Designing a minibinder against a cupin

The target is a cupin from Alphaproteobacteria, and the sequence shown may be one domain of it.

Target: MIVEELIKSLELSQHPEGGWFKETYTSQITTSGRSIISMIYYLLKKDEVSRWHRVTDADELWLWHLGHPLMLSYSDNKSIKKDIKLGSNIAQGEKLQAVIPKSIWQSAQSTGDWSLVSCIVAPAFSFNGFEMANIGWEPKI

Starting minibinder: GKGSGKMSEEDNKEFNRMMKEAWQEFFELQRLIRENDADDEEDEELRREYEEAMKRMYELREKMLEKSGKGLSEEERERRRQ

Predicted complex (target, then binder):
Amino acid sequence: MIVEELIKSLELSQHPEGGWFKETYTSQITTSGRSIISMIYYLLKKDEVSRWHRVTDADELWLWHLGHPLMLSYSDNKSIKKDIKLGSNIAQGEKLQAVIPKSIWQSAQSTGDWSLVSCIVAPAFSFNGFEMANIGWEPKI
Amino acid sequence: GKGSGKMSEEDNKEFNRMMKEAWQEFFELQRLIRENDADDEEDEELRREYEEAMKRMYELREKMLEKSGKGLSEEERERRRQ
């Protein structure tokens, strides 16, 4: 499968921090004026990285769909980061999904030419809670 | 450091703020387009704004990659210019 055709077919736009995305859903159901859930497609090519960031006011779910496995790293910035390999090879310990709780730092990188996932944020993604690390920053080692 | 190939901590924070603001504008426009269900003229204006926001994000990303050294090296850019 040619990744450029996939990007076009899914109508993905380039993410400012790296990768390609399209928000496909924001629920009309709200609590306290905020939608209860939002969802995007997210695609990372070999040389693209989702830089360290956190969502301070919502949980984020990662669902692997296609391509090479994706390495999802996370940290509370108090201990050594941990990794989850998202992919289809369940027998080798790859996971189809992962949850990153609110306020946990996260970063992602494909282990091959590209990886496609969905990211779901609940309650729906809000920039008020979004915190992006400085370039070159890493959590506590 | 002014003039270096690396961003200062203050430049990095300023860049992150600008990217977050551009990203927010782009993301909100994308939501509005999806929610409007293709109303003719209003939809066209939103798509135009969407395209402009996307251009701003690409320009900011290009500047960040150049300053951080994660983009093409200056030697690689020199080769590509010819």
């Amino acid at each position: 499968m040619i990744v450029e055709e996939l990007i076009k077919s899914l109508e993905l736009s380039q993410h400012p921090e790296g990768g390609w995305f399209k928000e496909t859903y924001t629920s009309q159901i709200t609590t306290s004026g905020r939608s209860i859930i939002s969802m995007i497609y997210y695609l990372l090519k070999k040389d693209e990285v989702s830089r360290w960031h956190r969502v301070t006011d919502a949980d984020e779910l990662w669902l692997w769909h296609l391509g090479h496995p994706l390495m999802l790293s996370y940290s509370d910035n108090k201990s050594i980061k941990k990794d989850i390999k998202l992919g289809s090879n369940i027998a080798q310990g790859e996971k189809l999904q992962a949850v990153i709780p609110k306020s946990i730092w996260q970063s992602a990188q494909s282990t091959g030419d590209w990886s496609l996932v969905s990211c779901i944020v609940a309650p729906a993604f809000s920039f008020n809670g979004f915190e992006m690390a400085n370039i070159g920053w890493e959590p506590k080692i | 450091g002014k003039g270096s190939g690396k961003m200062s901590e203050e430049d990095n924070k300023e860049f992150n703020r600008m990217m977050k603001e551009a990203w927010q504008e782009f993301f909100e426009l994308q939501r509005l387009i999806r929610e409007n269900d293709a109303d003719d003229e209003e939809d066209e204006e939103l798509r135009r704004e969407y395209e402009e926001a996307m251009k701003r994000m690409y320009e900011l990303r290009e500047k960040m990659l150049e300053k951080s050294g994660k983009g093409l090296s200056e030697e690689e850019r020199e080769r590509r210019r010819q």

Nothing here was measured in a lab: all structures and outcomes are computational predictions.

Q: Round 1 makes the substitution N12L in the binder's first helix. What does it do?

A: The design ranks worse than the start, which remains the running best. Leucine replaces a polar amide with a hydrophobic group of similar size. Neither version can be placed reliably on the target, so there are no contacts to explain the drop.

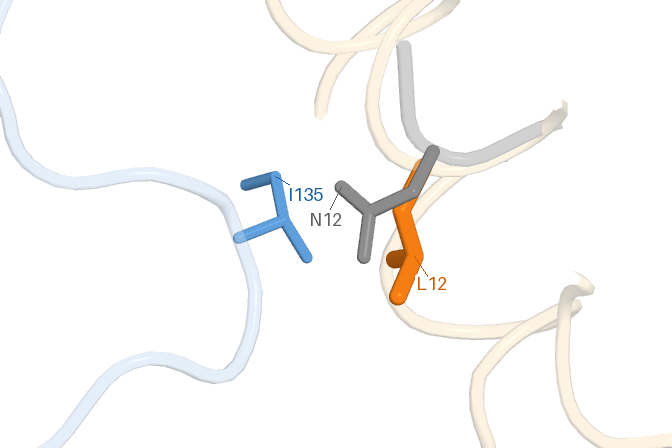
N12L near target Ile135, with the old binder laid onto the new pose; the old side chain is gray, the new one orange and target residues blue. These views use one predicted model apiece and draw its polar contacts as dashes; only those that persist from model to model count as bonds in the text.

Q: What happens with E9A, also in the first helix?

A: It ranks about the same and is not kept. Alanine removes a negative charge and generally suits a helix, but the binder's position on the target is uncertain with either residue.

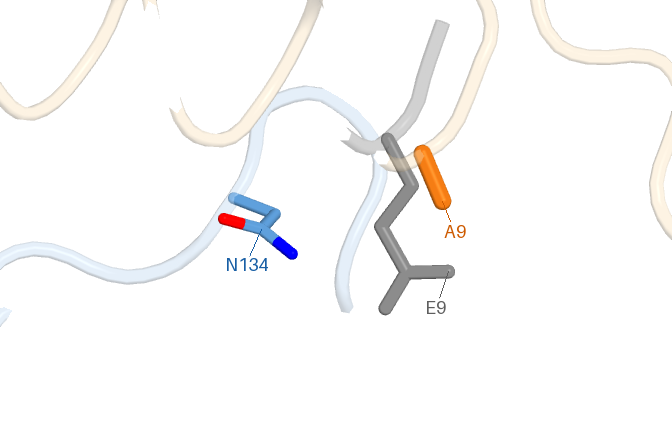
E9A, shown with target Asn134.

Q: Round 3 tries K6Q/F27L/M64Y, changing a loop, the first helix and the second helix, respectively. How does the combination fare?

A: It ranks better, and all three substitutions enter the running best. The binder now has a credible pose, with its Leu27 resting against target Glu23, Phe125 and Phe127. Binder Gln6 and Tyr64 make no consistent contact. Leucine may fit beside the target's aromatic rings more easily than the bulkier phenylalanine, but no substitution was tested alone, so the credit belongs to the set.

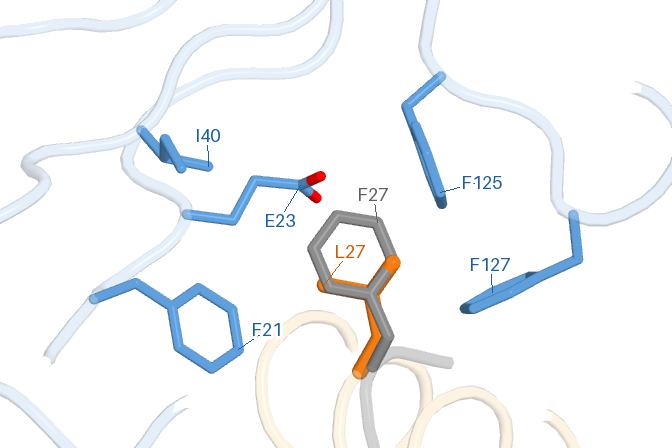
F27L among target Phe21, Glu23, Ile40, Phe125 and Phe127.

Q: N16Q lengthens a side chain on the first helix by one carbon. What follows?

A: The variant ranks worse and is dropped. Binder Asn16 hydrogen bonds to target Asn134, whereas the glutamine version has no dependable pose. Both residues carry an amide, which suggests that its reach matters: hydrogen bonds are sensitive to distance and angle.

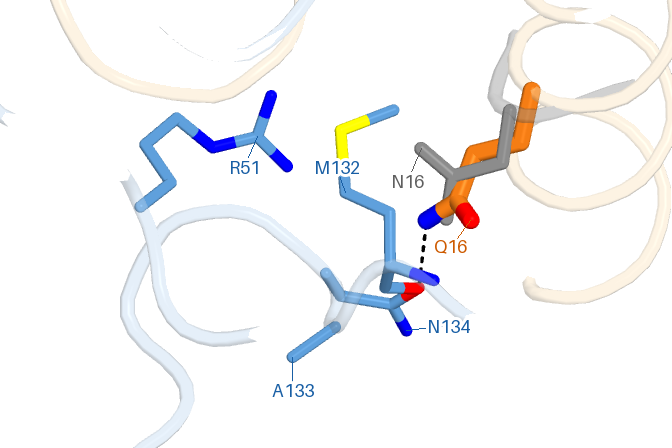
N16Q beside target Arg51, Met132, Ala133 and Asn134.

Q: How does R34F, toward the end of the first helix, turn out?

A: It ranks far worse, so arginine stays. Binder Arg34 forms a salt bridge with target Glu23, hydrogen bonds to that residue's backbone and to target Thr26, and lies along target Glu23, Thr24 and Tyr25. Phenylalanine has neither the charge nor the hydrogen bond donors for this polar strand, which probably explains why the variant finds no clear placement.

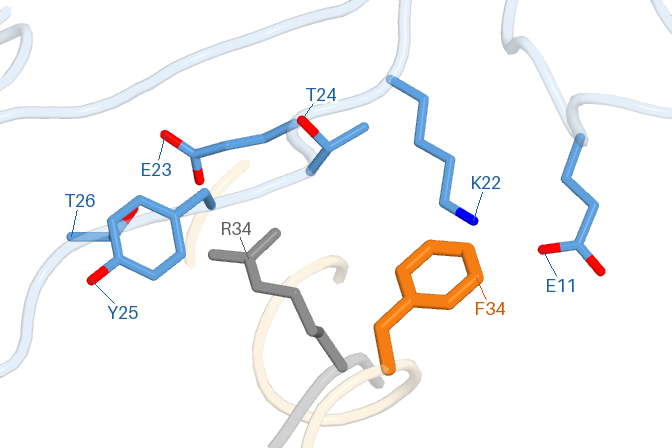
R34F with target Glu11 and the stretch from Lys22 to Thr26.

Q: Round 6 removes a hydroxyl from the second helix with S68A. What is the effect?

A: The ranking is essentially unchanged, and serine is retained. Neither residue touches the target consistently. Elsewhere, binder Asn12 loses a hydrogen bond to the backbone of target Ile135, and binder Phe26 and Leu27 come away from target Ser13 and Phe125, respectively. Some contacts can apparently lapse at little cost.

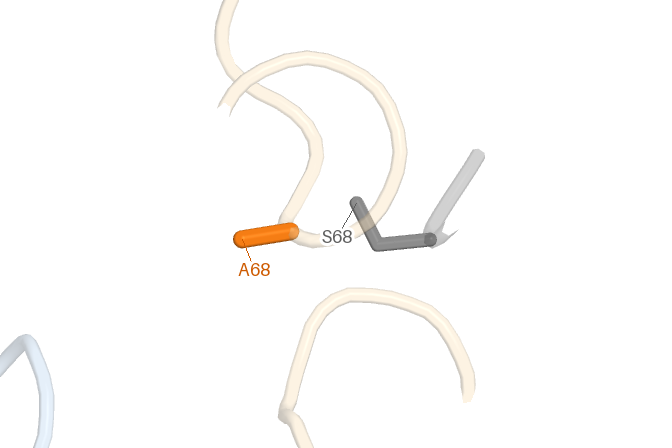
S68A, with the old binder laid onto the new pose and no target residue near enough to draw.

Q: What comes of R61Y, in the second helix?

A: This one ranks worse and is set aside. Binder Arg61 only grazes target Ile135, yet with tyrosine the pose becomes uncertain. So faint a contact explains little; the lost charge or the rigid ring could be responsible.

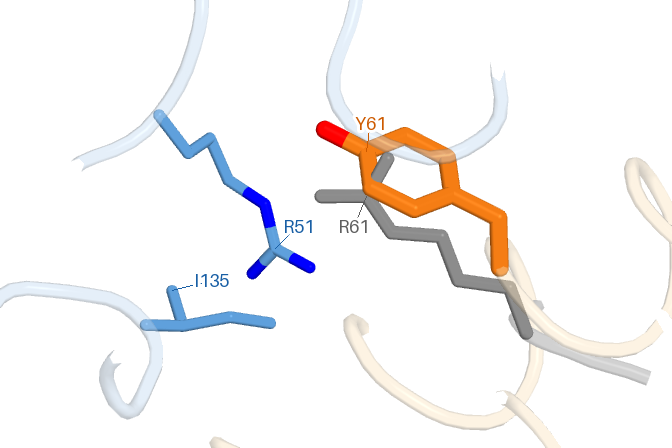
R61Y near target Arg51 and Ile135, with the variant laid onto the earlier design's pose.

Q: And R61K, at the same position?

A: Lysine ranks about level with arginine, which stays in the running best. Binder Lys61 brushes target Pro16 instead of Ile135. Meanwhile, binder Asn16 gains a hydrogen bond to target Arg51, and binder Lys20 moves from target Phe130 to Phe127. Taken with the tyrosine result, this suggests that a flexible, positively charged side chain suits position 61.

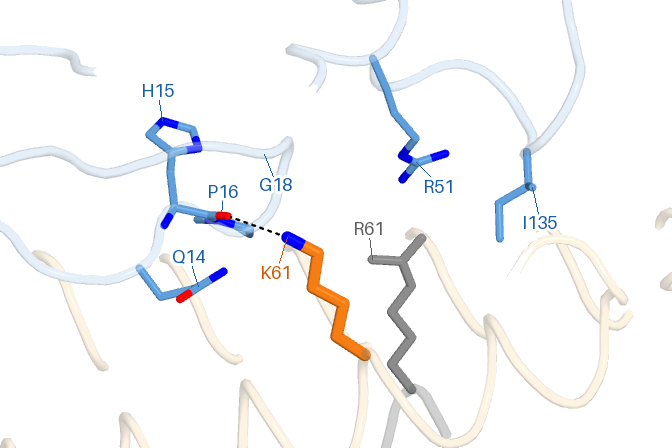
R61K with target Gln14, His15, Pro16, Gly18, Arg51 and Ile135.

Q: Round 9 puts F15P into the first helix. How does the design respond?

A: It ranks far worse, and phenylalanine stays. Binder Phe15 sits against target Ile135, a natural hydrophobic pairing, while the proline variant has no trustworthy pose. Proline also lacks the backbone hydrogen that a helix needs, so it may distort the helix as well as remove the contact.

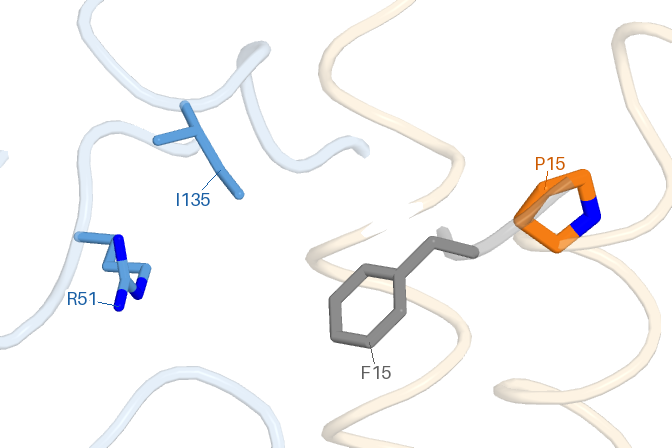
F15P near target Arg51 and Ile135.

Q: Where does N16M, one residue along, land?

A: The design ranks far worse, leaving the running best as it was. Methionine cannot reproduce the hydrogen bond from binder Asn16 to target Asn134, and no convincing pose remains. Since glutamine also fell short, the position seems to call for a side chain that is both short and polar.

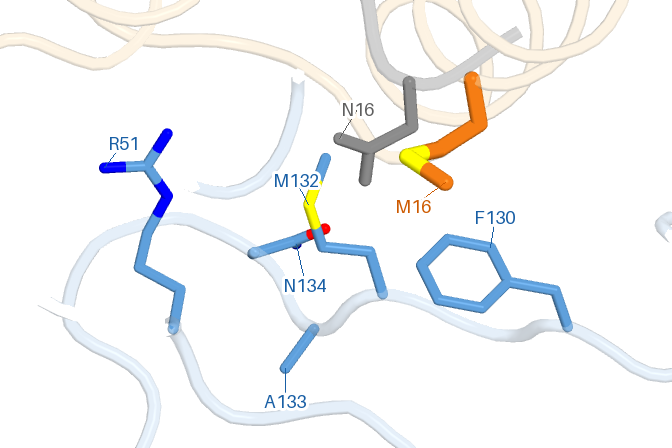
N16M beside target Arg51, Phe130, Met132, Ala133 and Asn134.

Q: What does M7L do in the loop before the first helix?

A: It ranks better and joins the running best. Binder Met7 only skimmed target Ile135, and Leu7 has no lasting contact, so any benefit is probably indirect. Binder Asn16 gains a hydrogen bond to target Arg51, and binder Arg47 settles against target Glu11. Other contacts go, including the hydrogen bond from binder Gln30 to the backbone of target Glu23, so the exchange does not clearly explain the gain.

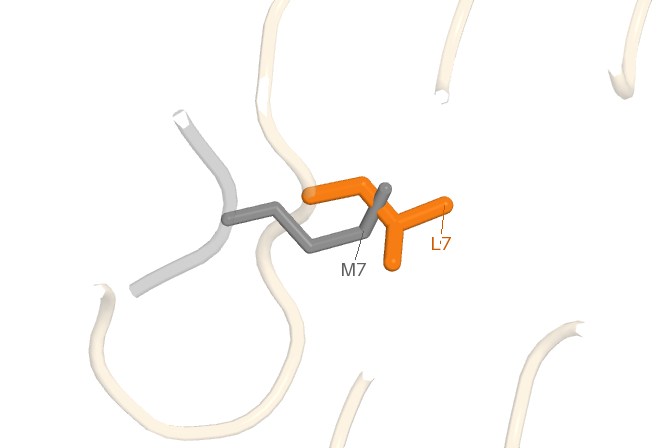
M7L, with the old binder laid onto the new pose and no target residue within drawing range.

Q: Round 12 combines N12V/W23L/R31H, all on the first helix. What is the result?

A: Together they rank far worse, and none is kept. In the running best, binder Asn12 touches target Ile135, and binder Trp23 nestles among target His15, Pro16, Phe21, Phe125, Phe127 and Phe130. Binder Arg31 makes a salt bridge with target Glu23 and a hydrogen bond to the backbone of target Phe125.

The variant cannot be placed reliably. Leucine would fill less of the aromatic pocket than tryptophan, and histidine, shorter and mostly neutral, is a poor stand-in for arginine in a salt bridge. Both are plausible causes, but the effects of the three substitutions cannot be separated.

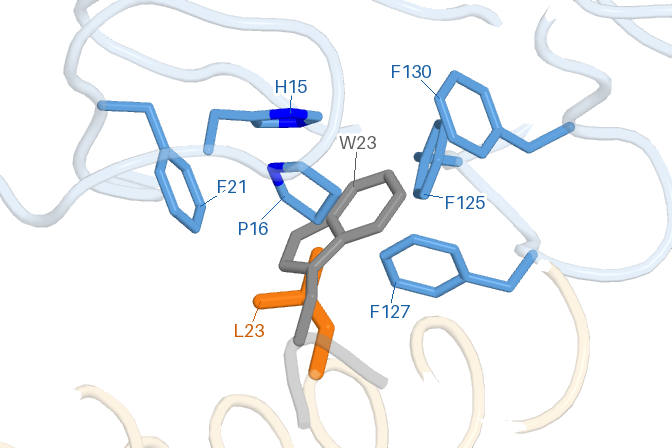
W23L among target His15, Pro16, Phe21, Phe125, Phe127 and Phe130.

Q: How does R47N, in the second helix, compare with the running best?

A: It ranks far worse and is discarded. Binder Arg47 lies against target Glu11, and with asparagine the binder has no well-defined pose. A long, positive side chain may complement that acidic residue in a way a short, neutral one cannot, although no salt bridge is modelled between them.

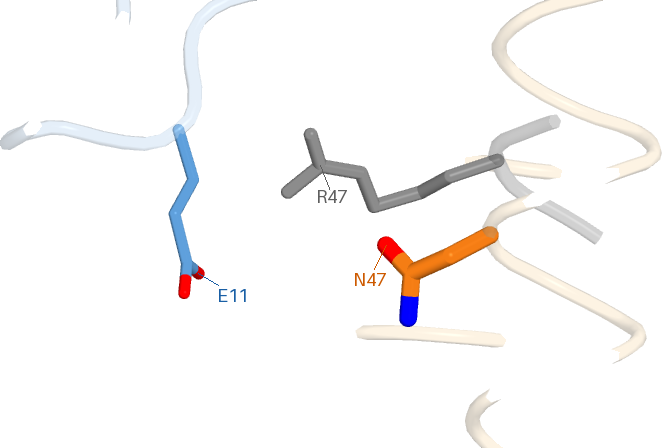
R47N near target Glu11, with the variant laid onto the earlier design's pose.

Q: Round 14 swaps one hydrophobic residue for another with M19L, in the first helix. What happens?

A: The design ranks better, and Leu19 is carried forward. Both side chains press against target Pro16, so the contacts do not account for the difference. One possibility is that leucine, being less flexible, gives up less freedom when it settles on the proline ring.

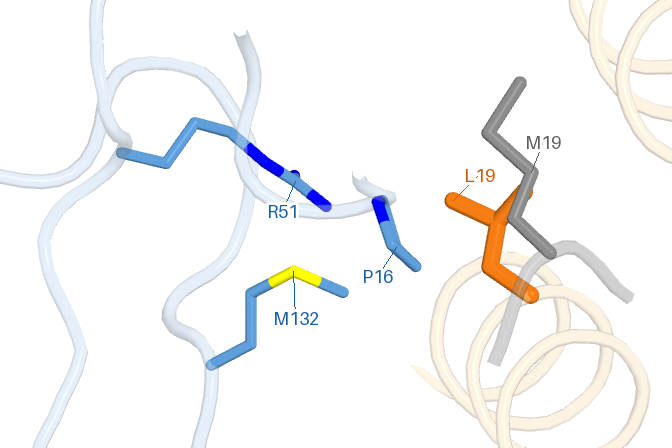
M19L with target Pro16, Arg51 and Met132.

Q: What about Q24E, further along that helix?

A: Glutamate ranks far worse, so binder Gln24 remains. Either residue leans on target Phe127, but the new negative charge may be costly beside a nonpolar ring. Binder Asn16 also loses its hydrogen bond to target Asn134. New contacts appear, including hydrogen bonds from binder Gln30 and Tyr58 to the target backbone, showing that added contacts need not mean a better design.

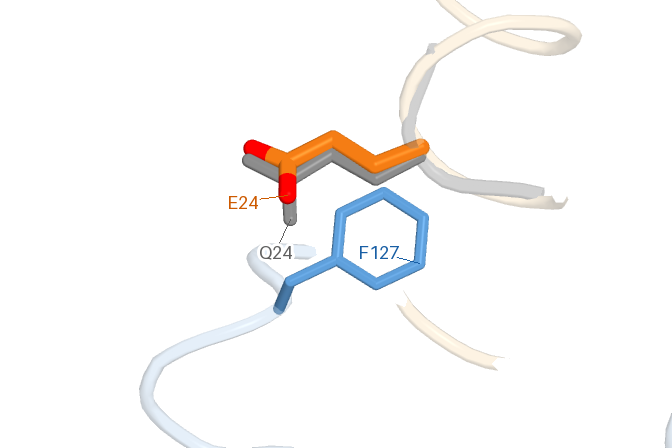
Q24E beside target Phe127.

Q: Round 16 makes N12Y/F26M/D43H, two substitutions in the first helix and one in the loop after it. How do they do?

A: The set ranks worse and is not adopted. Binder Tyr12 keeps asparagine's contact with target Asn134 and also reaches Ile135. Binder Met26 still meets target Phe21 but gives up phenylalanine's contact with Ser13. Binder Asp43 sat near the like-charged target Glu11, whereas His43 has no stable contact.

Relieving that repulsion might be expected to help, but the pose shifts, separating binder Arg47 from target Glu11 and binder Tyr50 from target Ser13 and Gln14. These losses may outweigh new contacts around target Glu23 and Tyr25. No single substitution can be blamed.

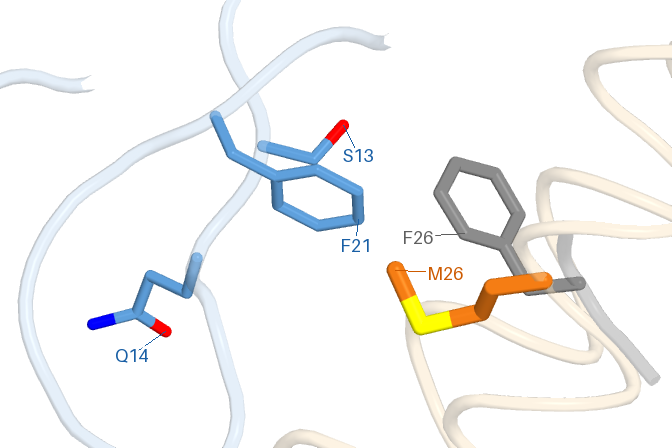
F26M with target Ser13, Gln14 and Phe21.

Q: R61E reverses a charge in the second helix. Where does it rank?

A: Far worse than the running best, which keeps its arginine. Binder Arg61 now rests on target Ile135, while Glu61 makes no consistent contact. The pose moves: binder Leu19 replaces Asn16 against target Met132, and binder Arg47 leaves target Glu11. With lysine tolerated and tyrosine worse, the result fits a preference for positive charge here, though no acidic partner on the target is evident.

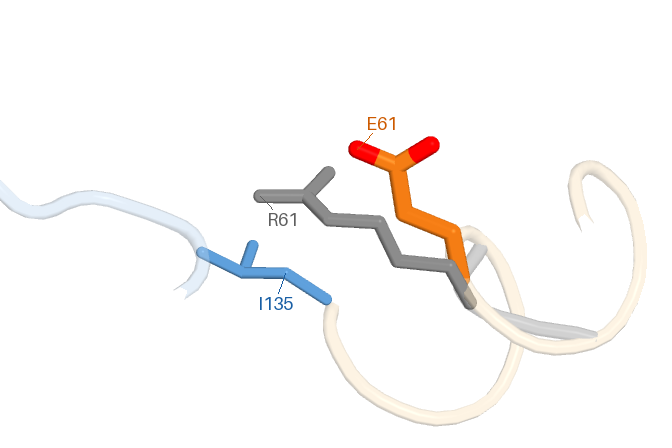
R61E near target Ile135, with the old binder laid onto the new pose.

Q: What does M54R, also in the second helix, bring?

A: It ranks better and becomes the running best. Binder Met54 lay against target Pro16, whereas Arg54 meets target Ser13, a polar neighbor that may suit it. The pose shifts, so that binder Glu9 hydrogen bonds to target Asn134, and binder Gln30 touches target Lys22 and bonds to the backbone of Glu23. Binder Asp43 is also no longer close to the like charge of target Glu11. Some packing is lost, including binder Trp23 on target Phe21, so the gain may reflect the rearrangement as a whole.

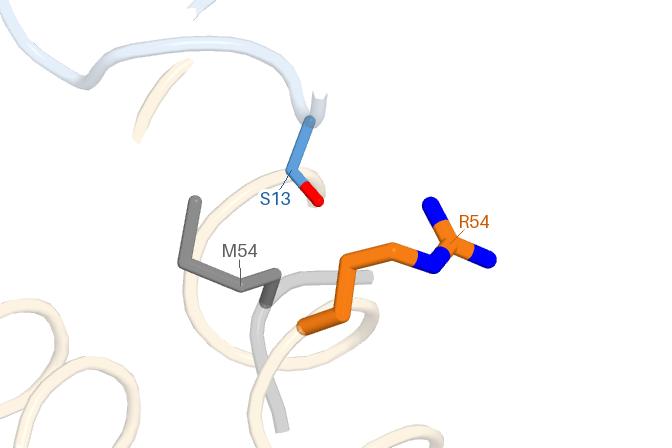
M54R beside target Ser13, with the old binder laid onto the new pose.

The overall best design carries K6Q/M7L/M19L/F27L/M54R/M64Y. It ranks far better than the start, and its interface is predicted with moderate confidence.

Final minibinder: GKGSGQLSEEDNKEFNRMLKEAWQEFLELQRLIRENDADDEEDEELRREYEEARKRMYELREKYLEKSGKGLSEEERERRRQ

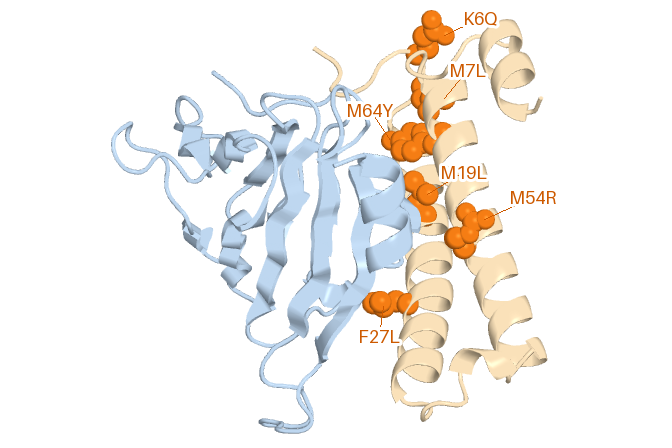
The whole final complex, with the target pale blue, the binder pale orange and side chains that differ from the start as orange spheres.

The predictions favor a binder whose first helix brings hydrophobic side chains to the target's aromatic patch. Binder Trp23 lies at the center, against target His15, Pro16, Phe125, Phe127 and Phe130, with binder Lys20, Phe26 and Leu27 around it. Positions 23, 26 and 27 were changed only in combinations, so their individual needs are inferred mainly from contacts. Single substitutions support leucine over methionine at 19 and neutral glutamine over glutamate at 24.

On either side, the predictions favor specific polar groups: a short amide at binder position 16 for target Arg51 and Asn134, and binder Gln30, Arg31 and Arg34 along the strand around target Glu23. On the second helix they favor arginine at 54 and a positive residue at 61, where arginine ends up hydrogen bonding to the backbone of target His15 and Pro16. Binder Tyr64, Leu65 and Ser68 gather around target Ile135. Arginine also outranks asparagine at 47, although it is not among the final contacts.

The predictions argue against proline at binder position 15, longer side chains at 16, negative charge at 24 or 61, and aromatic replacements for Arg34 or Arg61.